Minibinder substitutions against an Anaerolineae ferredoxin-type protein

Target, a 4Fe-4S ferredoxin-type domain-containing protein from an Anaerolineae bacterium: MAKRRGLVVNLERCTGCFACEVACKQEHNLPEGEKWIHVETLGPYEVNGELAMDFVPLATDKCDFCKSRVAAGREPFCVETCPTQALALHDEEQILCLLRTGPRIQICKMGD

Starting binder, 66 residues: GPSVKLKPAELSDEDLRKILDLMKKGIPNLHLIVDKNGNPRFFISKDGNLTEISHEKMAELILAAQ

Backbone model:
Amino acid sequence: MAKRRGLVVNLERCTGCFACEVACKQEHNLPEGEKWIHVETLGPYEVNGELAMDFVPLATDKCDFCKSRVAAGREPFCVETCPTQALALHDEEQILCLLRTGPRIQICKMGD
Amino acid sequence: GPSVKLKPAELSDEDLRKILDLMKKGIPNLHLIVDKNGNPRFFISKDGNLTEISHEKMAELILAAQ
Repeated sequence: MAKRRGLVVNLERCTGCFACEVACKQEHNLPEGEKWIHVETLGPYEVNGELAMDFVPLATDKCDFCKSRVAAGREPFCVETCPTQALALHDEEQILCLLRTGPRIQICKMGD
Repeated sequence: GPSVKLKPAELSDEDLRKILDLMKKGIPNLHLIVDKNGNPRFFISKDGNLTEISHEKMAELILAAQ
């Protein structure tokens, strides 16, 4: 019944807009300065002689995959709120497929 | 010897599953990021800091998880 899923970021869609941080703070009523998901940057680094960077949403160990929300049949709020649909929950088989053949991804956190 | 490369296309499904298992229960806050050069990079976030883990160290952790 319960399949292991991970919070995955499509790095080609993420714009670093911080909507995921805001949604997470709102859903869990987090105090100022506390983040269970945090947008960082990777870079700068070189790609074919040009500087590049990525926006990388990172889940901390406090992230609980929005278990109360999921138990009610809904997606994590960071996933639901993402305007470019960069964040998604995928099961392990989907993650393996994406790693081999899909867009550039980040595996933000693996769940149960 | 030369650096160990952990490209997803070059890893078996078994090895990829071991990496995912490390993210769940072996190393909390472990992140896998595929950069624009197509290279997987591994990071641990702790107390607001990111620390990159080398491919060599990741290979050691994967082997130790068996």

The site has two main parts. The binder's first helix lies against target Ile95, Leu96, Ile107 and Met110, flanked by salt bridges to target Arg4, Glu92, Glu93 and Arg100. The binder's first strand pairs with target Ile105 and Ile107, near a target sheet surface carrying Leu42, Tyr45, Val56 and Leu58.

Every structure and every verdict on binding here is computed, not measured. Substitutions are always in the binder, and the residues they touch are the target's. The working design is the best so far, and each mutant is made from it and compared with it.

Mutant 1. Histidine 31 to arginine, in the first strand, replaces a ring that rests on Leu58 and hydrogen-bonds to the Cys108 backbone. This likely leaves complex formation unaffected. Arginine keeps both contacts, packs against Cys108 and bonds to the Ala59 backbone, so it seems to do much the same job. It is not kept.

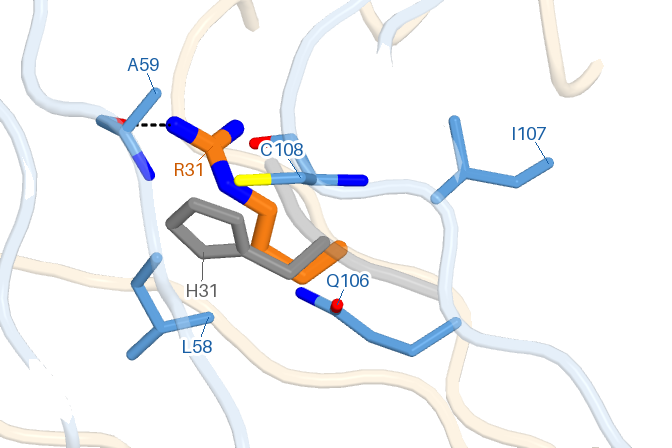
Histidine 31 to arginine near Leu58, Ala59 and Cys108, with the old side chain gray, the new one orange and target residues blue. These views use one predicted model apiece and draw its polar contacts as dashes; the text follows the consensus of the predictions, so the two can differ.

Mutant 2. Leucine 16 to aspartate, histidine 31 to valine and phenylalanine 43 to tryptophan come together. The old residues touch, respectively, Leu96, Leu58 and Cys108, and Leu42. Against the working design, the trio likely loses on binding, and it is dropped. The pose shifts: Asp16 puts a charge against Leu96 and Leu99, Val31 lacks the bond to Cys108, and Trp43 also reaches Tyr45. The first two look costly, but no single substitution can be blamed.

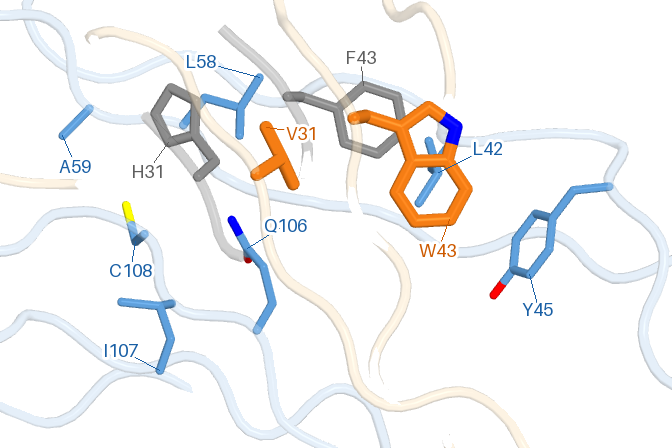
Histidine 31 to valine and phenylalanine 43 to tryptophan, with Leu42, Tyr45, Leu58 and Cys108.

Mutant 3. Valine 34 to isoleucine enlarges a first-strand residue that touches Arg104 and makes backbone hydrogen bonds with Arg104 and Ile105. Should it be adopted, the target is predicted to be held about equally tightly. Isoleucine adds packing on Ile105, but the backbone bonds, probably the main contribution, are unchanged. Valine stays.

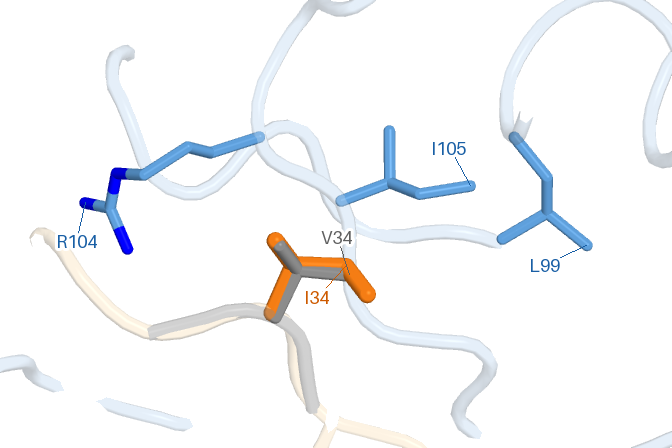
Valine 34 to isoleucine beside Leu99, Arg104 and Ile105.

Mutant 4. Isoleucine 33 to methionine alters the neighboring strand residue, which lies on Val56 and Gln106. The variant is expected to perform on par with the working design. Methionine trades Val56 for Leu11, Leu42 and Asp54 while keeping Gln106, which suggests room for more than one nonpolar shape. Isoleucine stays.

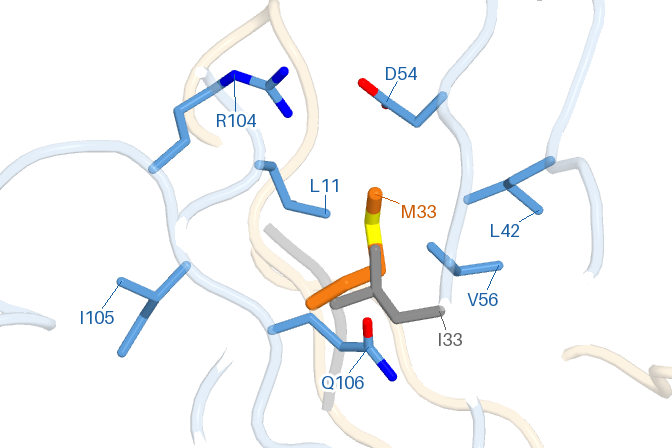
Isoleucine 33 to methionine among Leu11, Leu42, Asp54, Val56 and Gln106.

Mutant 5. Isoleucine 33 to glutamate puts an acid at the same spot by Val56 and Gln106. This likely disfavors complex formation severely, and it is dropped. The prediction yields no reliable arrangement of the two chains, so new contacts cannot be read. Since methionine is tolerated, the probable cost is stripping water from a charge in largely nonpolar surroundings.

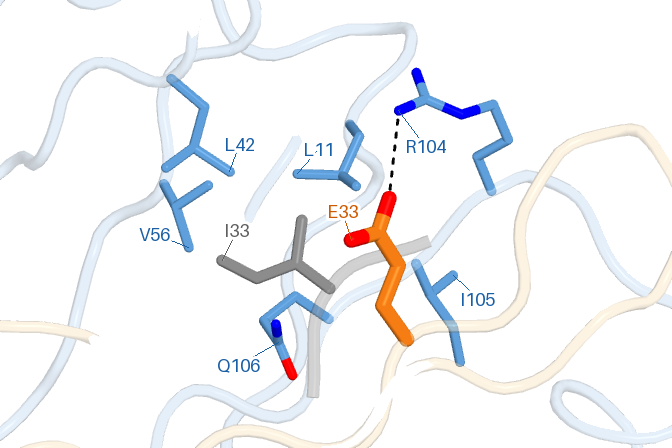
Isoleucine 33 to glutamate, with Leu11, Leu42, Val56 and Gln106.

Mutant 6. Histidine 31 to phenylalanine changes the ring that meets Leu58 and the Cys108 backbone. Against the working design, it likely loses on binding by a wide margin and is discarded. Again no trustworthy complex emerges. Histidine and arginine can both donate a hydrogen bond to the target backbone, whereas phenylalanine cannot, and its rigid bulk may also fit poorly.

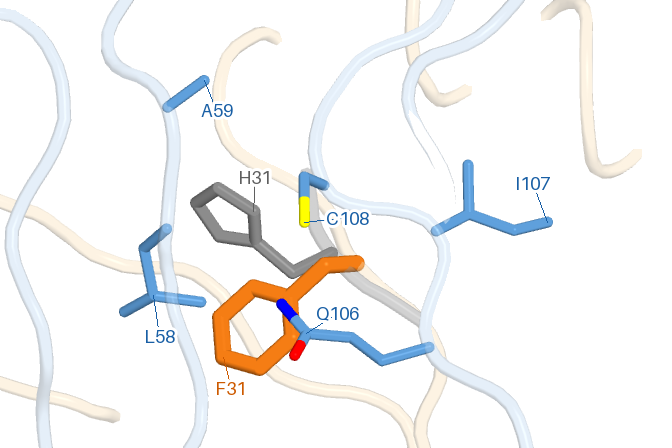
Histidine 31 to phenylalanine near Leu58, Ala59 and Cys108.

Mutant 7. Leucine 20 to phenylalanine enlarges a first-helix residue lying against Glu92, Ile95 and Met110. With it, the target is predicted to be held more tightly. The ring keeps those partners and adds Leu96 and Ile107, apparently filling the hydrophobic patch between the target's helix and strand more completely. This becomes the working design.

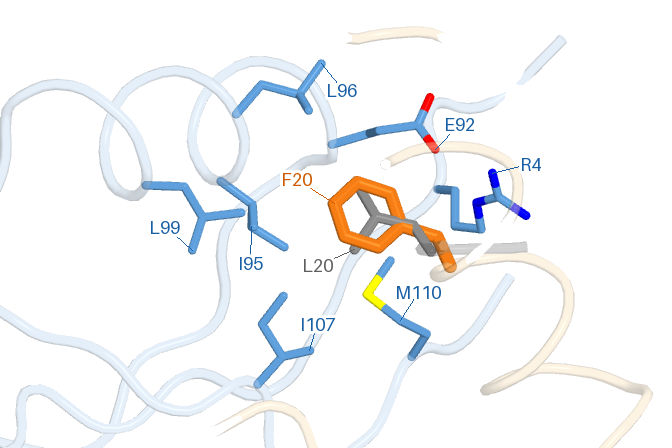
Leucine 20 to phenylalanine among Glu92, Ile95, Leu96, Ile107 and Met110.

Mutant 8. Valine 34 to isoleucine returns, now alongside binder Phe20, with valine making only its backbone bonds to Arg104 and Ile105. The variant is expected to perform about as well as the working design. Isoleucine packs against Leu99, Arg104 and Ile105, yet the extra contact brings no evident benefit. It is not kept.

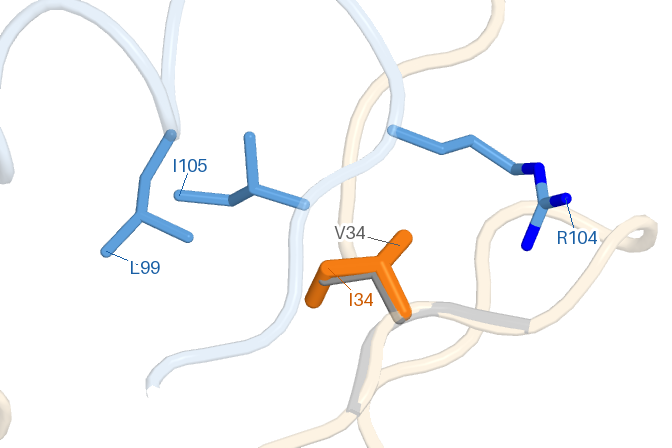
Valine 34 to isoleucine with Leu99, Arg104 and Ile105.

Mutant 9. Lysine 24 to arginine changes a first-helix residue that now forms a salt bridge with Asp112. This likely favors complex formation. Arginine bridges to Glu92 instead, bonds to the Gly111 backbone and lies against Arg4, Met110 and Gly111. This broader fit plausibly outweighs the like charge of nearby Arg4. The substitution joins the working design.

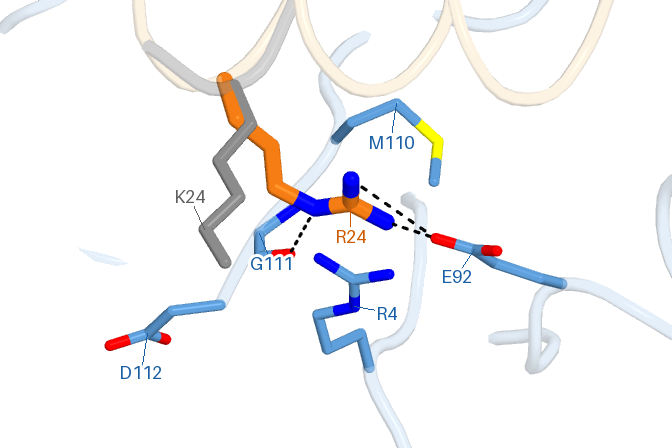
Lysine 24 to arginine among Arg4, Glu92, Met110, Gly111 and Asp112.

Mutant 10. Leucine 30 to isoleucine and histidine 31 to glutamine, in the first strand, come with serine 45 to glutamate in the second. Leu30 has no lasting target contact, His31 meets Leu58 and the Cys108 backbone, and Ser45 grazes Leu58. Against the working design, the trio likely wins on binding. Gln31 keeps histidine's contacts, packs against Cys108 and adds a hydrogen bond to Gln106. Glu45 rests on Leu58, while Ile30 stays off the target. Glutamine's flexible amide may suit this polar strand edge, but the credit cannot be divided. All three are carried forward.

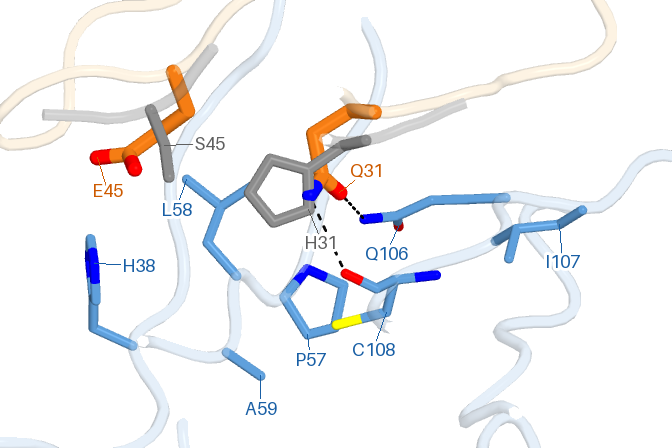
Histidine 31 to glutamine and serine 45 to glutamate, with Leu58, Gln106 and Cys108.

Mutant 11. Valine 34 to isoleucine is tried on the updated design, where valine still bonds through its backbone to Arg104 and Ile105. The target is predicted to be held just as tightly. Isoleucine reaches Leu99 and preserves the pairing, again suggesting that the backbone matters more than an added methyl group. Valine stays.

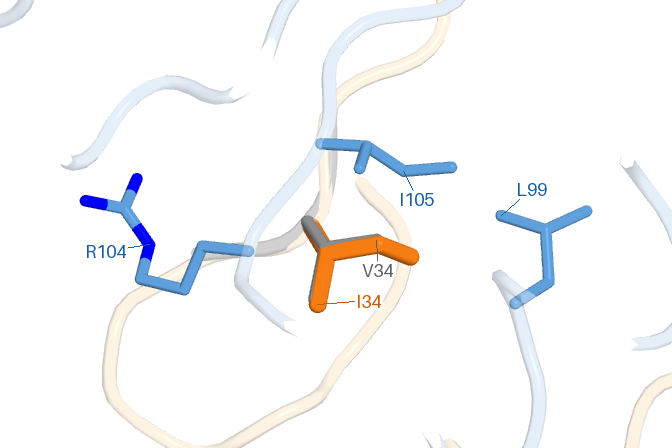
Valine 34 to isoleucine near Leu99, Arg104 and Ile105.

Mutant 12. Proline 8 to valine alters the loop before the first helix, where proline's backbone bonds to Arg100. The variant is expected to perform on par with the working design. Valine loses that bond and touches Leu99, perhaps an even trade. It is not kept.

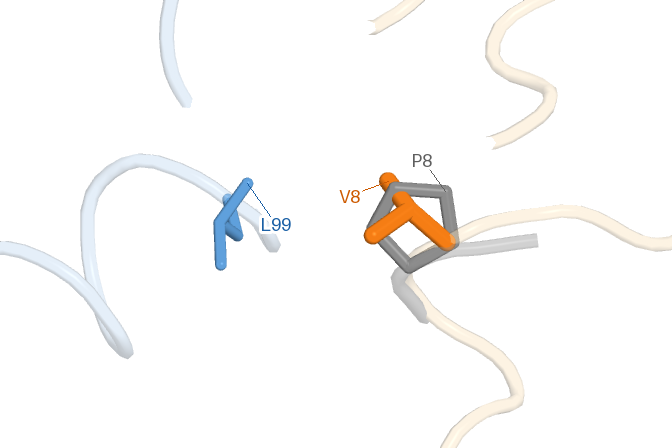
Proline 8 to valine beside Leu99.

Mutant 13. Leucine 6 to lysine adds a charge to the same loop, at a residue with no persistent target contact. This likely leaves complex formation unaffected. Lysine finds no steady partner either and presumably stays in solvent. Leucine remains.

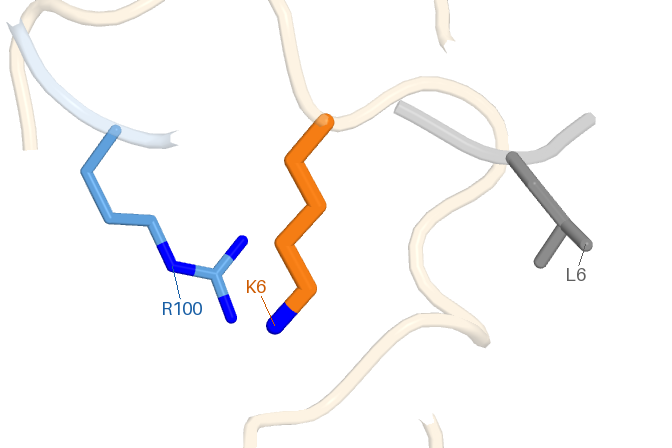
Leucine 6 to lysine with Arg100, the old binder laid onto the new pose.

Mutant 14. Proline 40 to alanine changes a second-strand residue that stands clear of the target. Against the working design, it likely ties on binding. Alanine is also out of reach, and the contacts gained and lost elsewhere seem to balance. Proline stays.

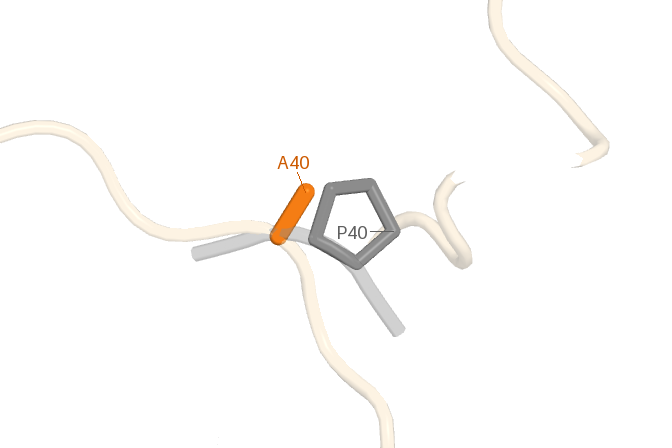
Proline 40 to alanine, with no target residue close enough to draw.

Mutant 15. Glycine 48 to serine adds a side chain to a loop that only brushes His38 and Glu40. The target is predicted to be held about equally tightly. Serine touches and hydrogen-bonds to Glu40, but a bond at the rim may be worth little more than the bonds to water it replaces. Glycine stays.

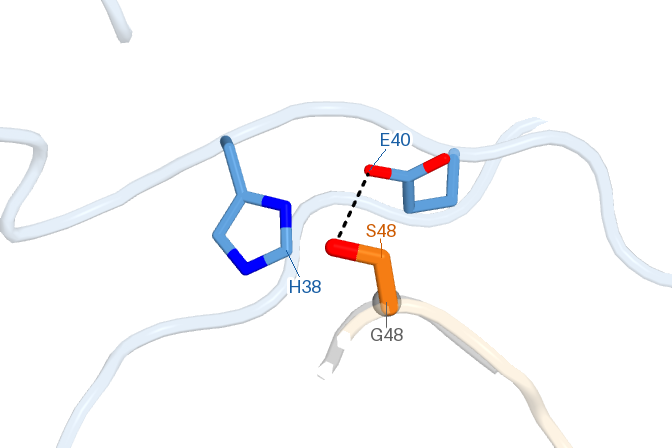
Glycine 48 to serine near His38 and Glu40.

Mutant 16. Aspartate 21 to glutamate lengthens the first-helix acid that pairs with Arg4. The variant is expected to match the working design. The salt bridge survives, so either acid seems to serve, although binder Arg24 loses its bonds to Glu92 and Gly111. Aspartate stays.

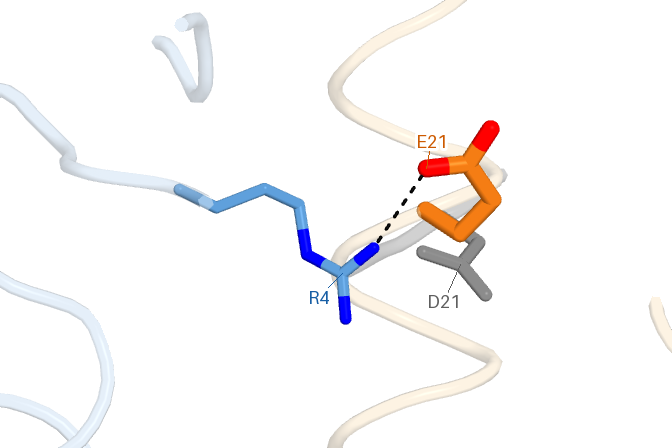
Aspartate 21 to glutamate beside Arg4.

Mutant 17. Proline 8 to tyrosine revisits the loop residue whose backbone bonds to Arg100. This likely makes little difference to complex formation. Tyrosine lies against Leu99 and Arg100 and bonds to the Arg100 backbone. With three such different residues faring alike, the position appears peripheral. Proline stays.

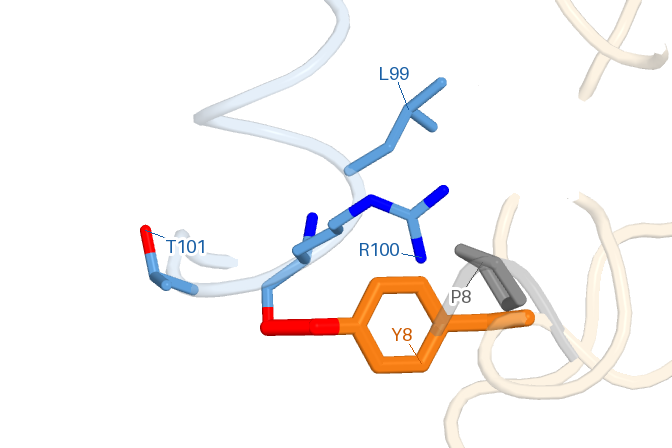
Proline 8 to tyrosine with Leu99, Arg100 and Thr101.

Mutant 18. Leucine 50 to tyrosine enlarges a third-strand residue resting on Leu42 and Leu58. Against the working design, it likely loses on binding. Tyrosine touches the same leucines, but binder Gln31 loses its hold on Cys108 and binder Asp35 its backbone bond to Arg104. The larger ring may nudge the paired strands out of alignment. It is dropped.

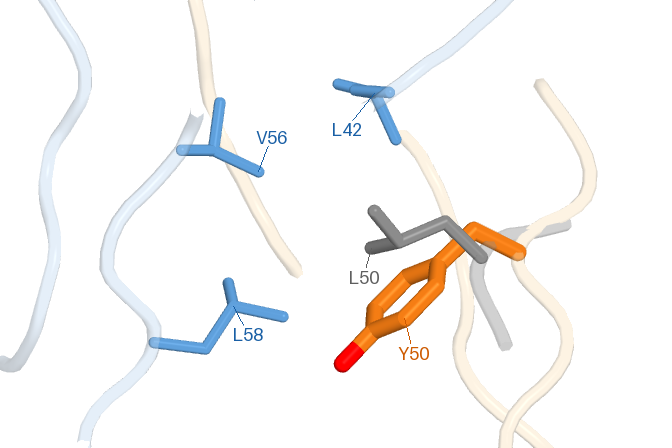
Leucine 50 to tyrosine against Leu42, Val56 and Leu58.

Mutant 19. Arginine 24 to glutamate, glutamine 31 to asparagine and glutamate 45 to serine come together. Arg24 bonds to Glu92 and Gly111 and lies on Arg4 and Met110, Gln31 bonds to Gln106 and Cys108, and Glu45 rests on Leu58. With all three, the target is predicted to be held about equally tightly. Glu24 keeps arginine's packing and forms a salt bridge with Arg4, Asn31 bonds to the Ala59 backbone, and Ser45 touches Leu58. Position 24 may accept either charge because both kinds of partner lie nearby, though the effects could also be offsetting. The set is not kept.

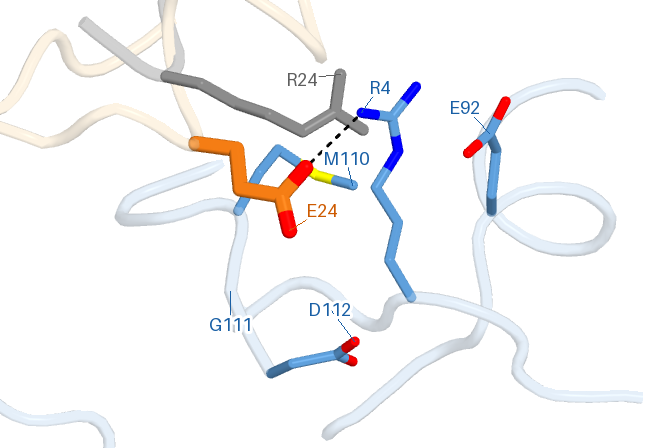
Arginine 24 to glutamate among Arg4, Glu92, Met110 and Gly111.

The best design is mutant 10, with binder Phe20, Arg24, Ile30, Gln31 and Glu45. It is predicted to bind far better than the start, through a confidently modelled interface.

Final binder: GPSVKLKPAELSDEDLRKIFDLMRKGIPNIQLIVDKNGNPRFFIEKDGNLTEISHEKMAELILAAQ

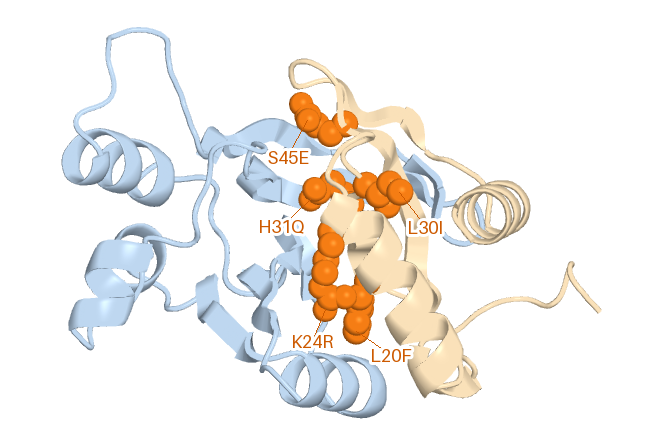
The final complex, target pale blue and binder pale orange, with side chains that differ from the start as orange spheres.

On the binder's helix, the predictions favor a large hydrophobic residue at 20, with phenylalanine covering target Ile95, Leu96, Leu99, Ile107 and Met110, flanked by binder Leu16 and Met23. At 24 they favor arginine over lysine, packed against target Met110 and Gly111. Binder Asp13, Arg17 and an acid at 21 complement the surrounding target charges.

On the binder's sheet, they favor backbone pairing from 32 and 34 to target Ile107 and Ile105, a polar hydrogen-bond donor such as glutamine at 31, a nonpolar side chain at 33 and leucine at 50. They argue against phenylalanine at 31, glutamate at 33 and tyrosine at 50. The substitutions tried at binder positions 6, 8, 34, 40 and 48 make little predicted difference, even when they add contacts.